Antibody Fv designs against a Jeotgalibacillus L,D-TPase catalytic domain-containing protein

Target sequence: MTLWIDVSVPKRELTLYDASEVIKRYPIAVGKMLTPTPRGNYMIVNKEENPGGPYGDMWMGLSKPHYGIHGTDNPASIGTEASQGCIRMYNEDAVELAYTVPLGTNVYIHN

Starting Fv (heavy chain HC and light chain LC, each numbered sequentially): VH: EVQLVESGGDLVKPGGSLKLSCAASGFTFKKYYMSWVRQTPDKRLEWVATIGLGGRVKYYPDTVKGRFTISRDNAKNTLYLQMSSLKSEDTAMYYCTRTEPSYKKPNGPFDYWGQGTSVTVSS VL: NIMMTQSPSSLAVSAGEKVTMNCKSSQSLFFNNNGKNSLAWYQQKPGQSPKLLIYWASTRHSGVPDRFTGSGSGTDFTLTISSVQTEDLAVYYCHQHQLPSRSTFGGGTKLEIK

A model of the two together, with the target as the first chain:
């Protein structure tokens, strides 16, 4: 099993893969025009349960410092370009993803 | 004591619909993933649906995707399975199951099973 | 999907005998997050619903007698009953639960007591 994460910024969609097979697709929020979500290849380096506030129920830190995949206290923002650059998920989705993927999971963020 | 009690099984014609229910008690329902598993007349077991804690995350095998909808009401401690476009292959005993959250894995083993409710799809 | 193959399909033994039954998966069931295999065993006695015996390949569920032992890793798994009792008459199923989108059962092994 080779889990990895694909993030399409224009689609505002996060896809969990096992090798070439789609496991689950999640709607996300991405960064605003002036604070864009960084494109590149990263990995998940840490997790924090119940970080609270704008991070909601789960935080997954990326190998790019100060960026992460996390829950939200503003679920209406999901599907939009509303963040300061982090990837927002519904809280249930963020929790499930964090419990599914190990630390070191590759995250590919692209146009 | 953990109890899961299924209801709503019936005899239906092909193309028909049914809604199954599972009343849960003896545990904090909202803290567990819940699933439906069916046992066909040949005694084979087949997983048919899983639902996450808040009811947003749902999974189905291709055999039922688009025809079955799993849901939960955490205020009533009740799990549901809405079945539509029923086929003869859907004839089975339907079990409500609880997922053990050991090691924080969303799809763990099924640690408790109900008694089942029988669905027969026949002309 | 991950295919699960159980063998034998049935067997009959006398009470007190040792029983071994096998389960093979088409892919490794190893889960990197916890270093364990996503493999469970269930017992279904006549007229009853299935009950969890073993999970994570080798962990006994609460209340399961010590005579039941799960072992194996990767693609090859074994359920052993060290001294079969008359109440062990059942069908035994293995189950892989590696991902929430892919949950499959073996075809079962029927155990009869002579």
């Amino acid at each position: 099993m080779t889990l990895w994460i694909d993030v399409s910024v224009p689609k505002r969609e996060l896809t969990l893969y096992d090798a070439s097979e789609v496991i689950k697709r999640y709607p996300i929020a991405v960064g605003k025009m002036l604070t864009p979500t960084p494109r590149g290849n990263y990995m998940i380096v840490n997790k924090e349960e119940n970080p609270g506030g704008p991070y909601g129920d789960m935080w997954m830190g990326l190998s790019k410092p100060h960026y992460g995949i996390h829950g939200t206290d503003n679920p209406a923002s999901i599907g939009t370009e509303a963040s300061q650059g982090c990837i927002r998920m519904y809280n249930e989705d963020a929790v499930e993803l964090a419990y599914t993927v190990p630390l070191g999971t590759n995250v590919y963020i692209h146009n | 004591e953990v109890q899961l009690v299924e209801s709503g099984g019936d005899l239906v014609k092909p193309g028909g619909s049914l809604k199954l229910s599972c009343a849960a008690s003896g545990f904090t329902f909202k803290k567990y993933y819940m699933s439906w598993v069916r046992q066909t007349p040949d005694k084979r077991l087949e997983w048919v649906a899983t639902i996450g804690l808040g009811g947003r995350v749902k999974y189905y095998p291709d055999t039922v995707k688009g025809r079955f909808t799993i849901s939960r009401d955490n205020a009533k401690n009740t799990l549901y399975l809405q079945m539509s476009s029923l086929k003869s292959e859907d004839t089975a005993m339907y079990y409500c199951t609880r997922t053990e959250p050991s090691y924080k894995k969303p799809n763990g083993p099924f640690d408790y099973w109900g008694q089942g409710t029988s669905v027969t799809v026949s002309s | 999907n991950i295919m699960m193959t159980q063998s034998p399909s049935s067997l009959a033994v006398s009470a007190g005998e040792k029983v071994t039954m096998n389960c093979k998966s088409s892919q490794s069931l190893f889960f990197n997050n916890n270093g364990k295999n996503s493999l469970a065993w269930y017992q279904q006695k006549p007229g009853q619903s299935p009950k969890l015996l073993i999970y994570w390949a080798s962990t006994r569920h609460s209340g399961v007698p010590d005579r039941f032992t799960g072992s194996g890793s990767g693609t090859d798994f074994t359920l052993t009953i060290s001294s079969v009792q008359t109440e062990d008459l059942a069908v035994y199923y293995c189950h892989q639960h590696q991902l929430p989108s892919r949950s499959t059962f073996g075809g079962g092994t029927k155990l009869e007591i002579k």

All structures and effects on binding described here were predicted by computation, and none was measured.

The first design, LC N33F/R102F, ranked worse than the starting Fv, which remained the incumbent. LC Asn33 had hydrogen-bonded to the backbone of target Tyr99 and Thr100, and LC Arg102 had formed salt bridges with target Asp18 and Glu21. Phenylalanine can do neither. The pose shifted, leaving LC Phe33 against target Lys47, Glu49, Met58, Ala98 and Tyr99, and LC Phe102 without a stable partner. The new surface apparently did not repay the lost polar interactions, though either mutation could have been responsible.

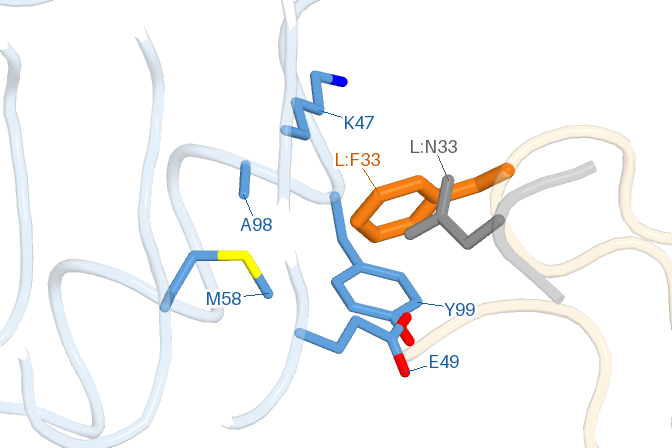
LC N33F near target Lys47, Glu49 and Tyr99, with the old binder laid onto the new pose (old side chain gray, new one orange, target residues blue). Dashes in these pictures mark polar contacts in a single prediction; the text goes by what most predictions agree on, which may be fewer bonds.

HC G55N/K58Y was predicted to weaken binding greatly. HC Tyr58 kept the lysine's backbone hydrogen bond to target Lys24, but HC Asn55 lost the glycine's bond to target Glu92. So did its CDR-H2 neighbors HC Gly54, Arg56 and Val57. Glycine can adopt backbone angles that strain other residues, so the loop may have needed it to wrap this carboxylate, although the mutations were not tested separately.

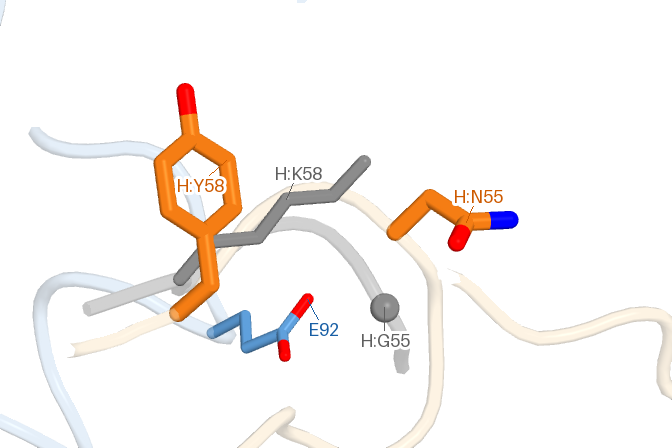
HC G55N/K58Y with target Glu92.

HC P101F produced a predicted gain and became the incumbent. The CDR-H3 proline had made no consistent contact, whereas the phenylalanine lay against Glu96 and Tyr99 on a target helix. HC Pro106 gave up its contact with Glu96, but covering the helix with a broad ring seems to have been worth the exchange.

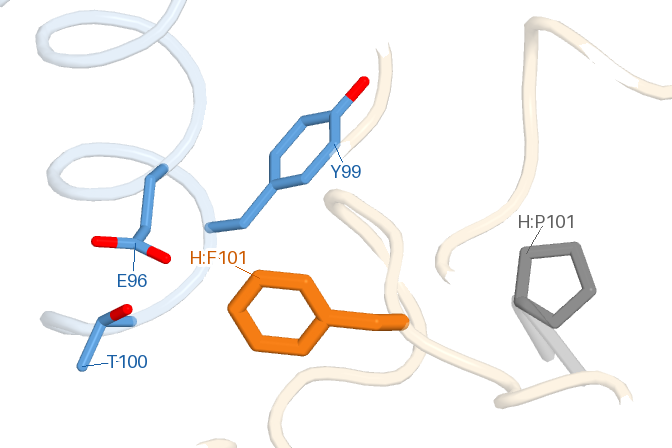
HC P101F with target Glu96, Tyr99 and Thr100.

The calculation disfavored HC G54F/F101L. HC Phe54 retained the backbone bond to target Glu92 and added contacts with target Asp57 and Val95, while HC Leu101 reached target Tyr99 but no longer Glu96. HC Tyr33 also lost a hydrogen bond to Glu96, and HC Arg56 lost packing against target Tyr90 and Asp93. The added hydrophobic contact probably came at the expense of better placed interactions.

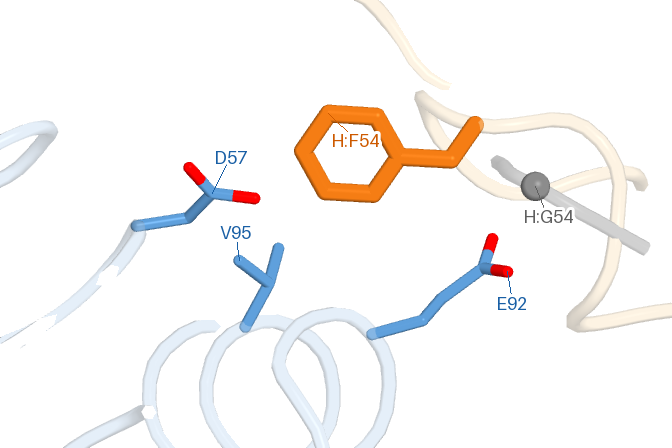
HC G54F with target Asp57, Glu92 and Val95.

A large predicted loss followed LC L99R. The CDR-L3 leucine had rested against target Met1 and Ile23. Arginine kept Ile23 and gained a salt bridge to target Glu21, but left Met1, and HC Arg56 and Val57 lost some of their packing on the target helix. This spot seems to suit a nonpolar side chain better than a long charged one, even with an acid within reach.

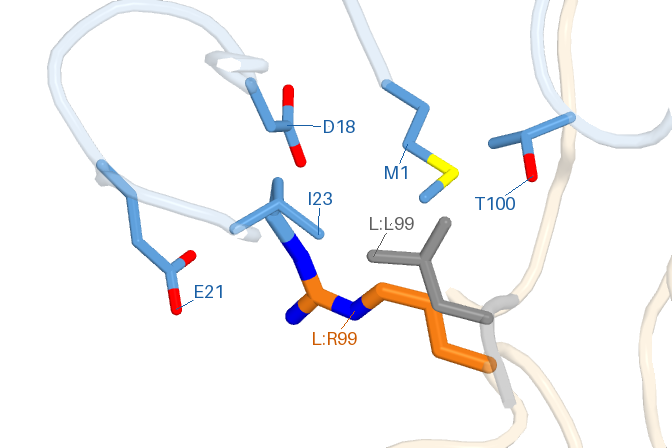
LC L99R with target Met1, Glu21 and Ile23.

LC N33L/L99T ranked far worse than the incumbent. LC Asn33 had touched target Pro102, and LC Leu99 had covered target Met1 and Ile23. The variant could not be placed reliably on the target, so its contacts offered no explanation. Shrinking the leucine may have removed useful nonpolar surface, but the other mutation may also have mattered.

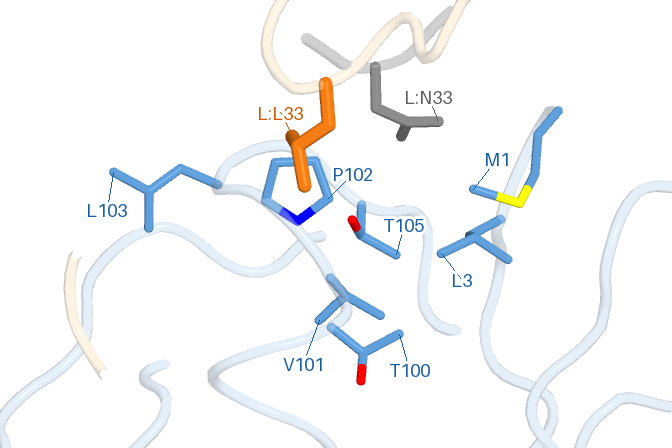
LC N33L laid onto the earlier design's pose, near target Thr100, Val101 and Pro102.

HC G52K was predicted to destabilize the complex severely. The glycine had only grazed target Glu92, and with lysine the modelled binding arrangement became uncertain. A positive charge might seem suited to this acidic surface, but there may simply have been no room for a long side chain at this point in CDR-H2.

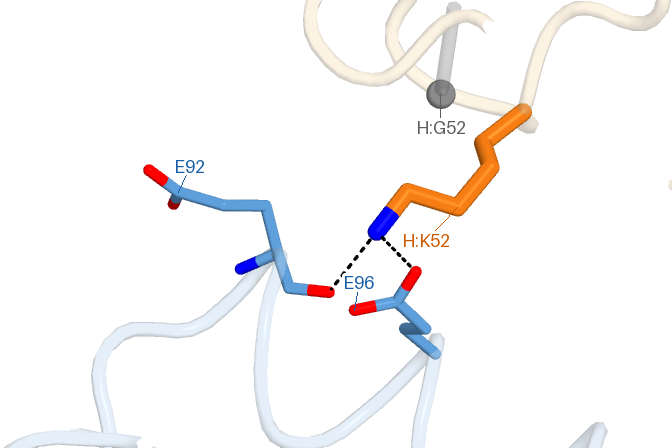
HC G52K with target Glu92 and Glu96.

With LC Q98L, predicted binding was essentially unchanged, and the incumbent stayed. Glutamine and leucine both leaned against target Met1, suggesting that this contact did not depend on the amide.

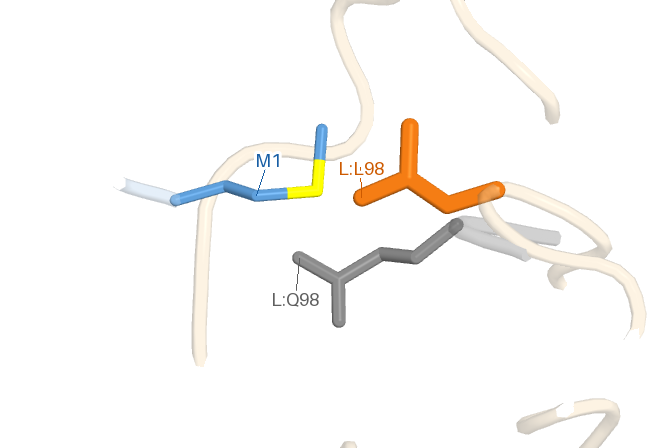
LC Q98L with target Met1.

HC Y33S ranked worse. The CDR-H1 tyrosine had hydrogen-bonded to target Glu96, whereas serine made no lasting contact, presumably because its hydroxyl fell short. HC Phe101 also came away from target Glu96 and Tyr99, and LC Leu99 from target Ile23. The tyrosine may therefore have supported the surrounding interface as well as making its own bond.

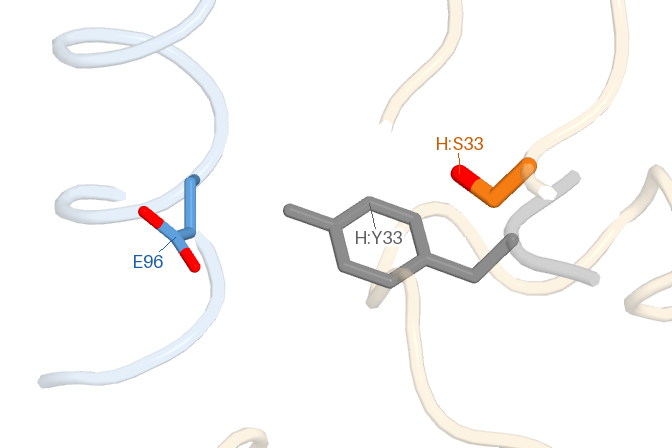
HC Y33S with target Glu96.

HC V57N was predicted to strengthen binding greatly and joined HC P101F in the incumbent. Valine had sat against target Glu92 and Glu96, with a backbone bond to Glu92. Asparagine gave up the Glu92 interactions but hydrogen-bonded to target Lys24 and Asp93 while nestling against Lys24 and Glu96. A small amide that both donates and accepts hydrogen bonds likely suited these mixed charges better than valine's methyl groups.

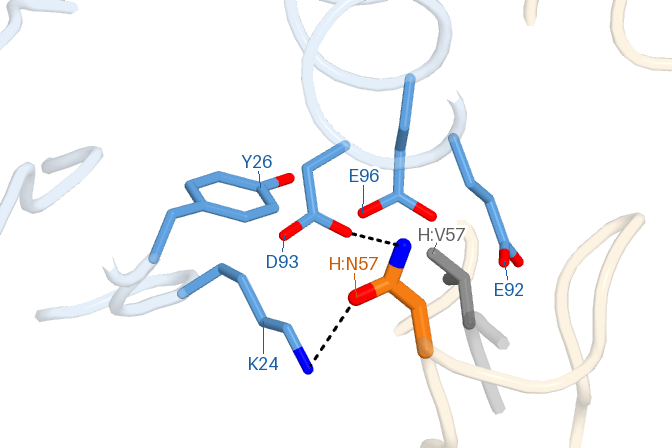
HC V57N with target Lys24, Glu92, Asp93 and Glu96.

The calculation favored HC L53F/K58T, and both mutations were carried into the incumbent. HC Leu53 had hardly reached target Glu92. The phenylalanine made a backbone hydrogen bond to it and set its ring against target Val95 and Tyr99, a nonpolar patch on the helix. HC Thr58 only brushed target Lys24, as the lysine had by then. The contacts pointed toward the phenylalanine, but no design isolated its effect.

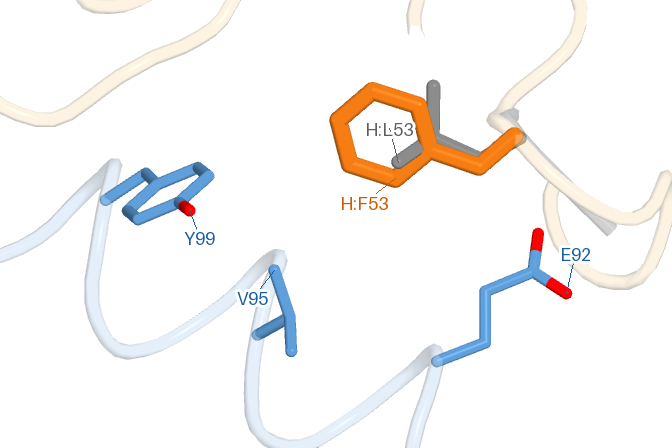
HC L53F with target Glu92, Val95 and Tyr99.

HC Y103I ranked about level with the incumbent and was not kept. Tyrosine had contacted target Lys47 and Tyr99, and isoleucine kept Tyr99 while exchanging Lys47 for Glu49. Some contacts disappeared elsewhere, including the bond from HC Phe53 to target Glu92, and the structure did not explain why that cost so little.

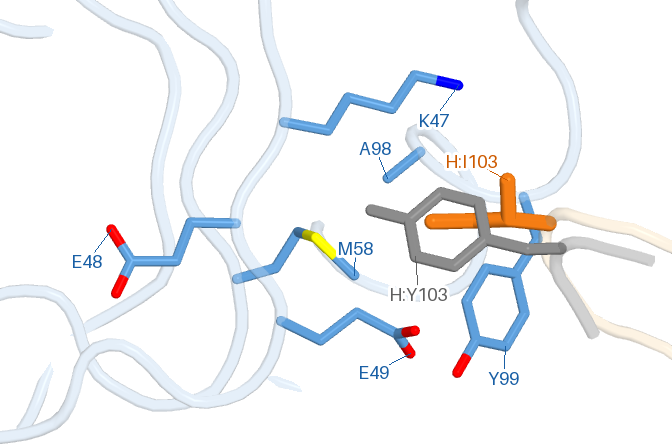
HC Y103I with target Lys47, Glu49 and Tyr99.

HC N57F was strongly disfavored by the calculation. The ring touched target Lys24, Tyr26, Glu92, Asp93 and Glu96, but could not replace the asparagine's hydrogen bonds to Lys24 and Asp93. HC Phe53, Gly55 and Arg56 also lost their backbone bonds to Glu92. Bulk here probably displaced the loop and covered charged groups without satisfying them.

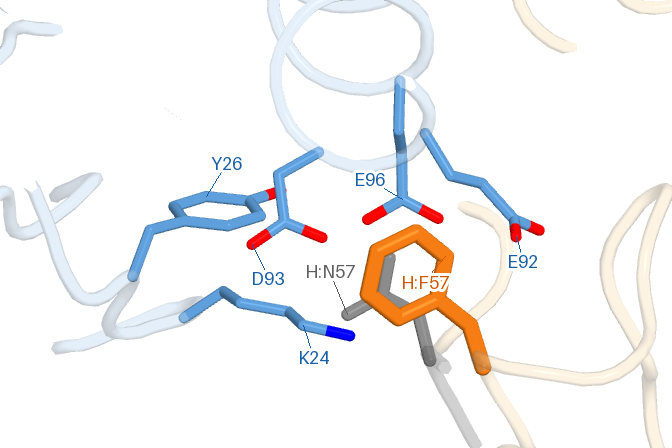
HC N57F with target Lys24, Tyr26, Glu92, Asp93 and Glu96.

For HC Y33I/G54A, the predicted loss was large. Isoleucine made neither the tyrosine's hydrogen bond nor its packing contact with target Glu96. HC Ala54 touched target Glu92 but lacked the glycine's backbone bond, and HC Gly55 lost its bond too. The damage could not be divided between the mutations, and since HC Phe54 had preserved that bond, side-chain size alone did not account for it.

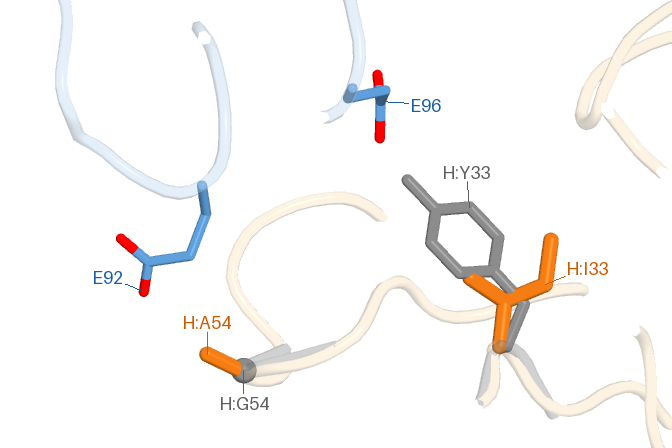
HC Y33I/G54A with target Glu92 and Glu96.

HC R56T/Y59E was predicted to weaken binding sharply. Threonine hydrogen-bonded to target Glu92 through both backbone and side chain, but gave up the arginine's salt bridge to target Asp93 and its contact with target Tyr90. HC Glu59 gained a salt bridge to target Lys24, yet put a negative charge beside target Glu96, to which the tyrosine had hydrogen-bonded. Removing a cation and adding an anion probably both worked against this acidic helix.

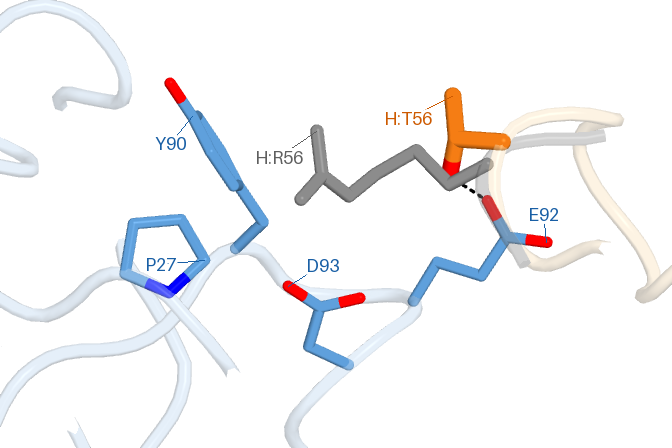
HC R56T with target Tyr90, Glu92 and Asp93.

HC Y103E with LC S101W made little difference to predicted binding and was not adopted. HC Glu103 kept the contacts with target Lys47 and Tyr99 and added a salt bridge to Lys47. LC Trp101 reached target Ile23 and Glu96, where serine had scarcely met Ile23. Meanwhile LC Leu99 moved from Ile23 to target Thr100, and HC Asn57 lost packing against target Lys24, so gains and losses may have cancelled.

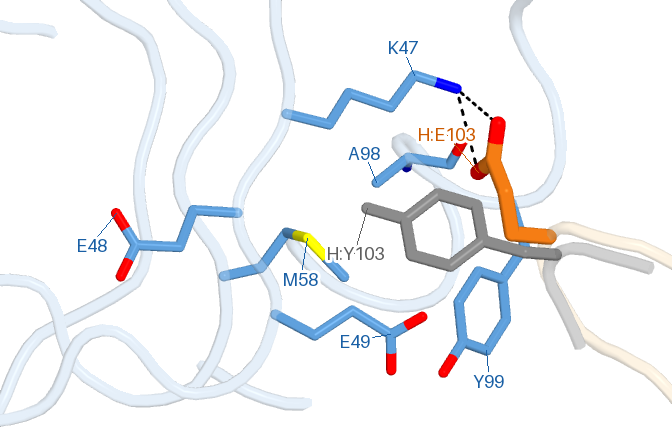
HC Y103E with target Lys47, Glu49 and Tyr99.

The best design overall was HC L53F/V57N/K58T/P101F, with the LC unchanged. It ranked far better than the starting Fv, and its interface was predicted with confidence.

Final sequence: VH: EVQLVESGGDLVKPGGSLKLSCAASGFTFKKYYMSWVRQTPDKRLEWVATIGFGGRNTYYPDTVKGRFTISRDNAKNTLYLQMSSLKSEDTAMYYCTRTEFSYKKPNGPFDYWGQGTSVTVSS VL: NIMMTQSPSSLAVSAGEKVTMNCKSSQSLFFNNNGKNSLAWYQQKPGQSPKLLIYWASTRHSGVPDRFTGSGSGTDFTLTISSVQTEDLAVYYCHQHQLPSRSTFGGGTKLEIK

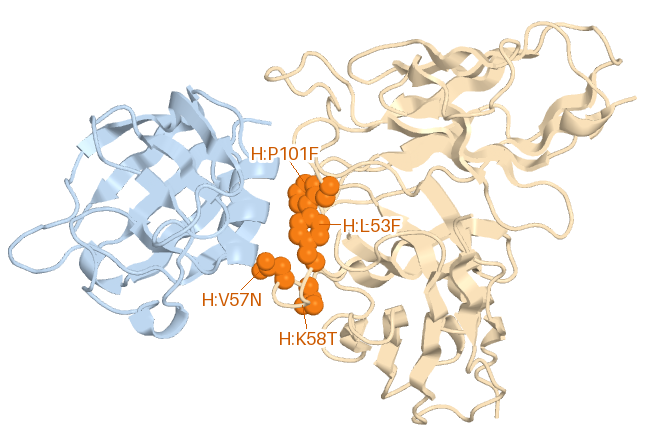
The whole final complex, with the target pale blue, the binder pale orange and side chains that differ from the start shown as orange spheres.

The predictions favored a binder built around the target helix running from Glu92 to Thr100. Target Glu92 was held by the backbone of HC residues 53 to 56, and the best design kept glycine at HC 52, 54 and 55. The nearby charges were best served by a small amide at HC 57 for target Lys24 and Asp93, arginine at HC 56 for Asp93, and tyrosines at HC 33 and 59 for target Glu96. Aromatic rings were favored at HC 101 and probably HC 53, both against target Tyr99. On the LC, the preferred arrangement kept Leu99 against target Met1 and Ile23, Arg102 paired with target Asp18 and Glu21, and Asn33 beside target Pro102, though the last two were changed only alongside other mutations. HC 103 and LC 98 appeared tolerant of the substitutions tried.

The calculations argued against replacing the CDR-H2 glycines, putting bulk at HC 57, removing the HC Tyr33 side chain, charging LC 99 or placing an acid beside target Glu96. New contacts and salt bridges did not by themselves bring a predicted gain, particularly when the hydrogen bonds around target Glu92, Asp93 and Glu96 were disturbed.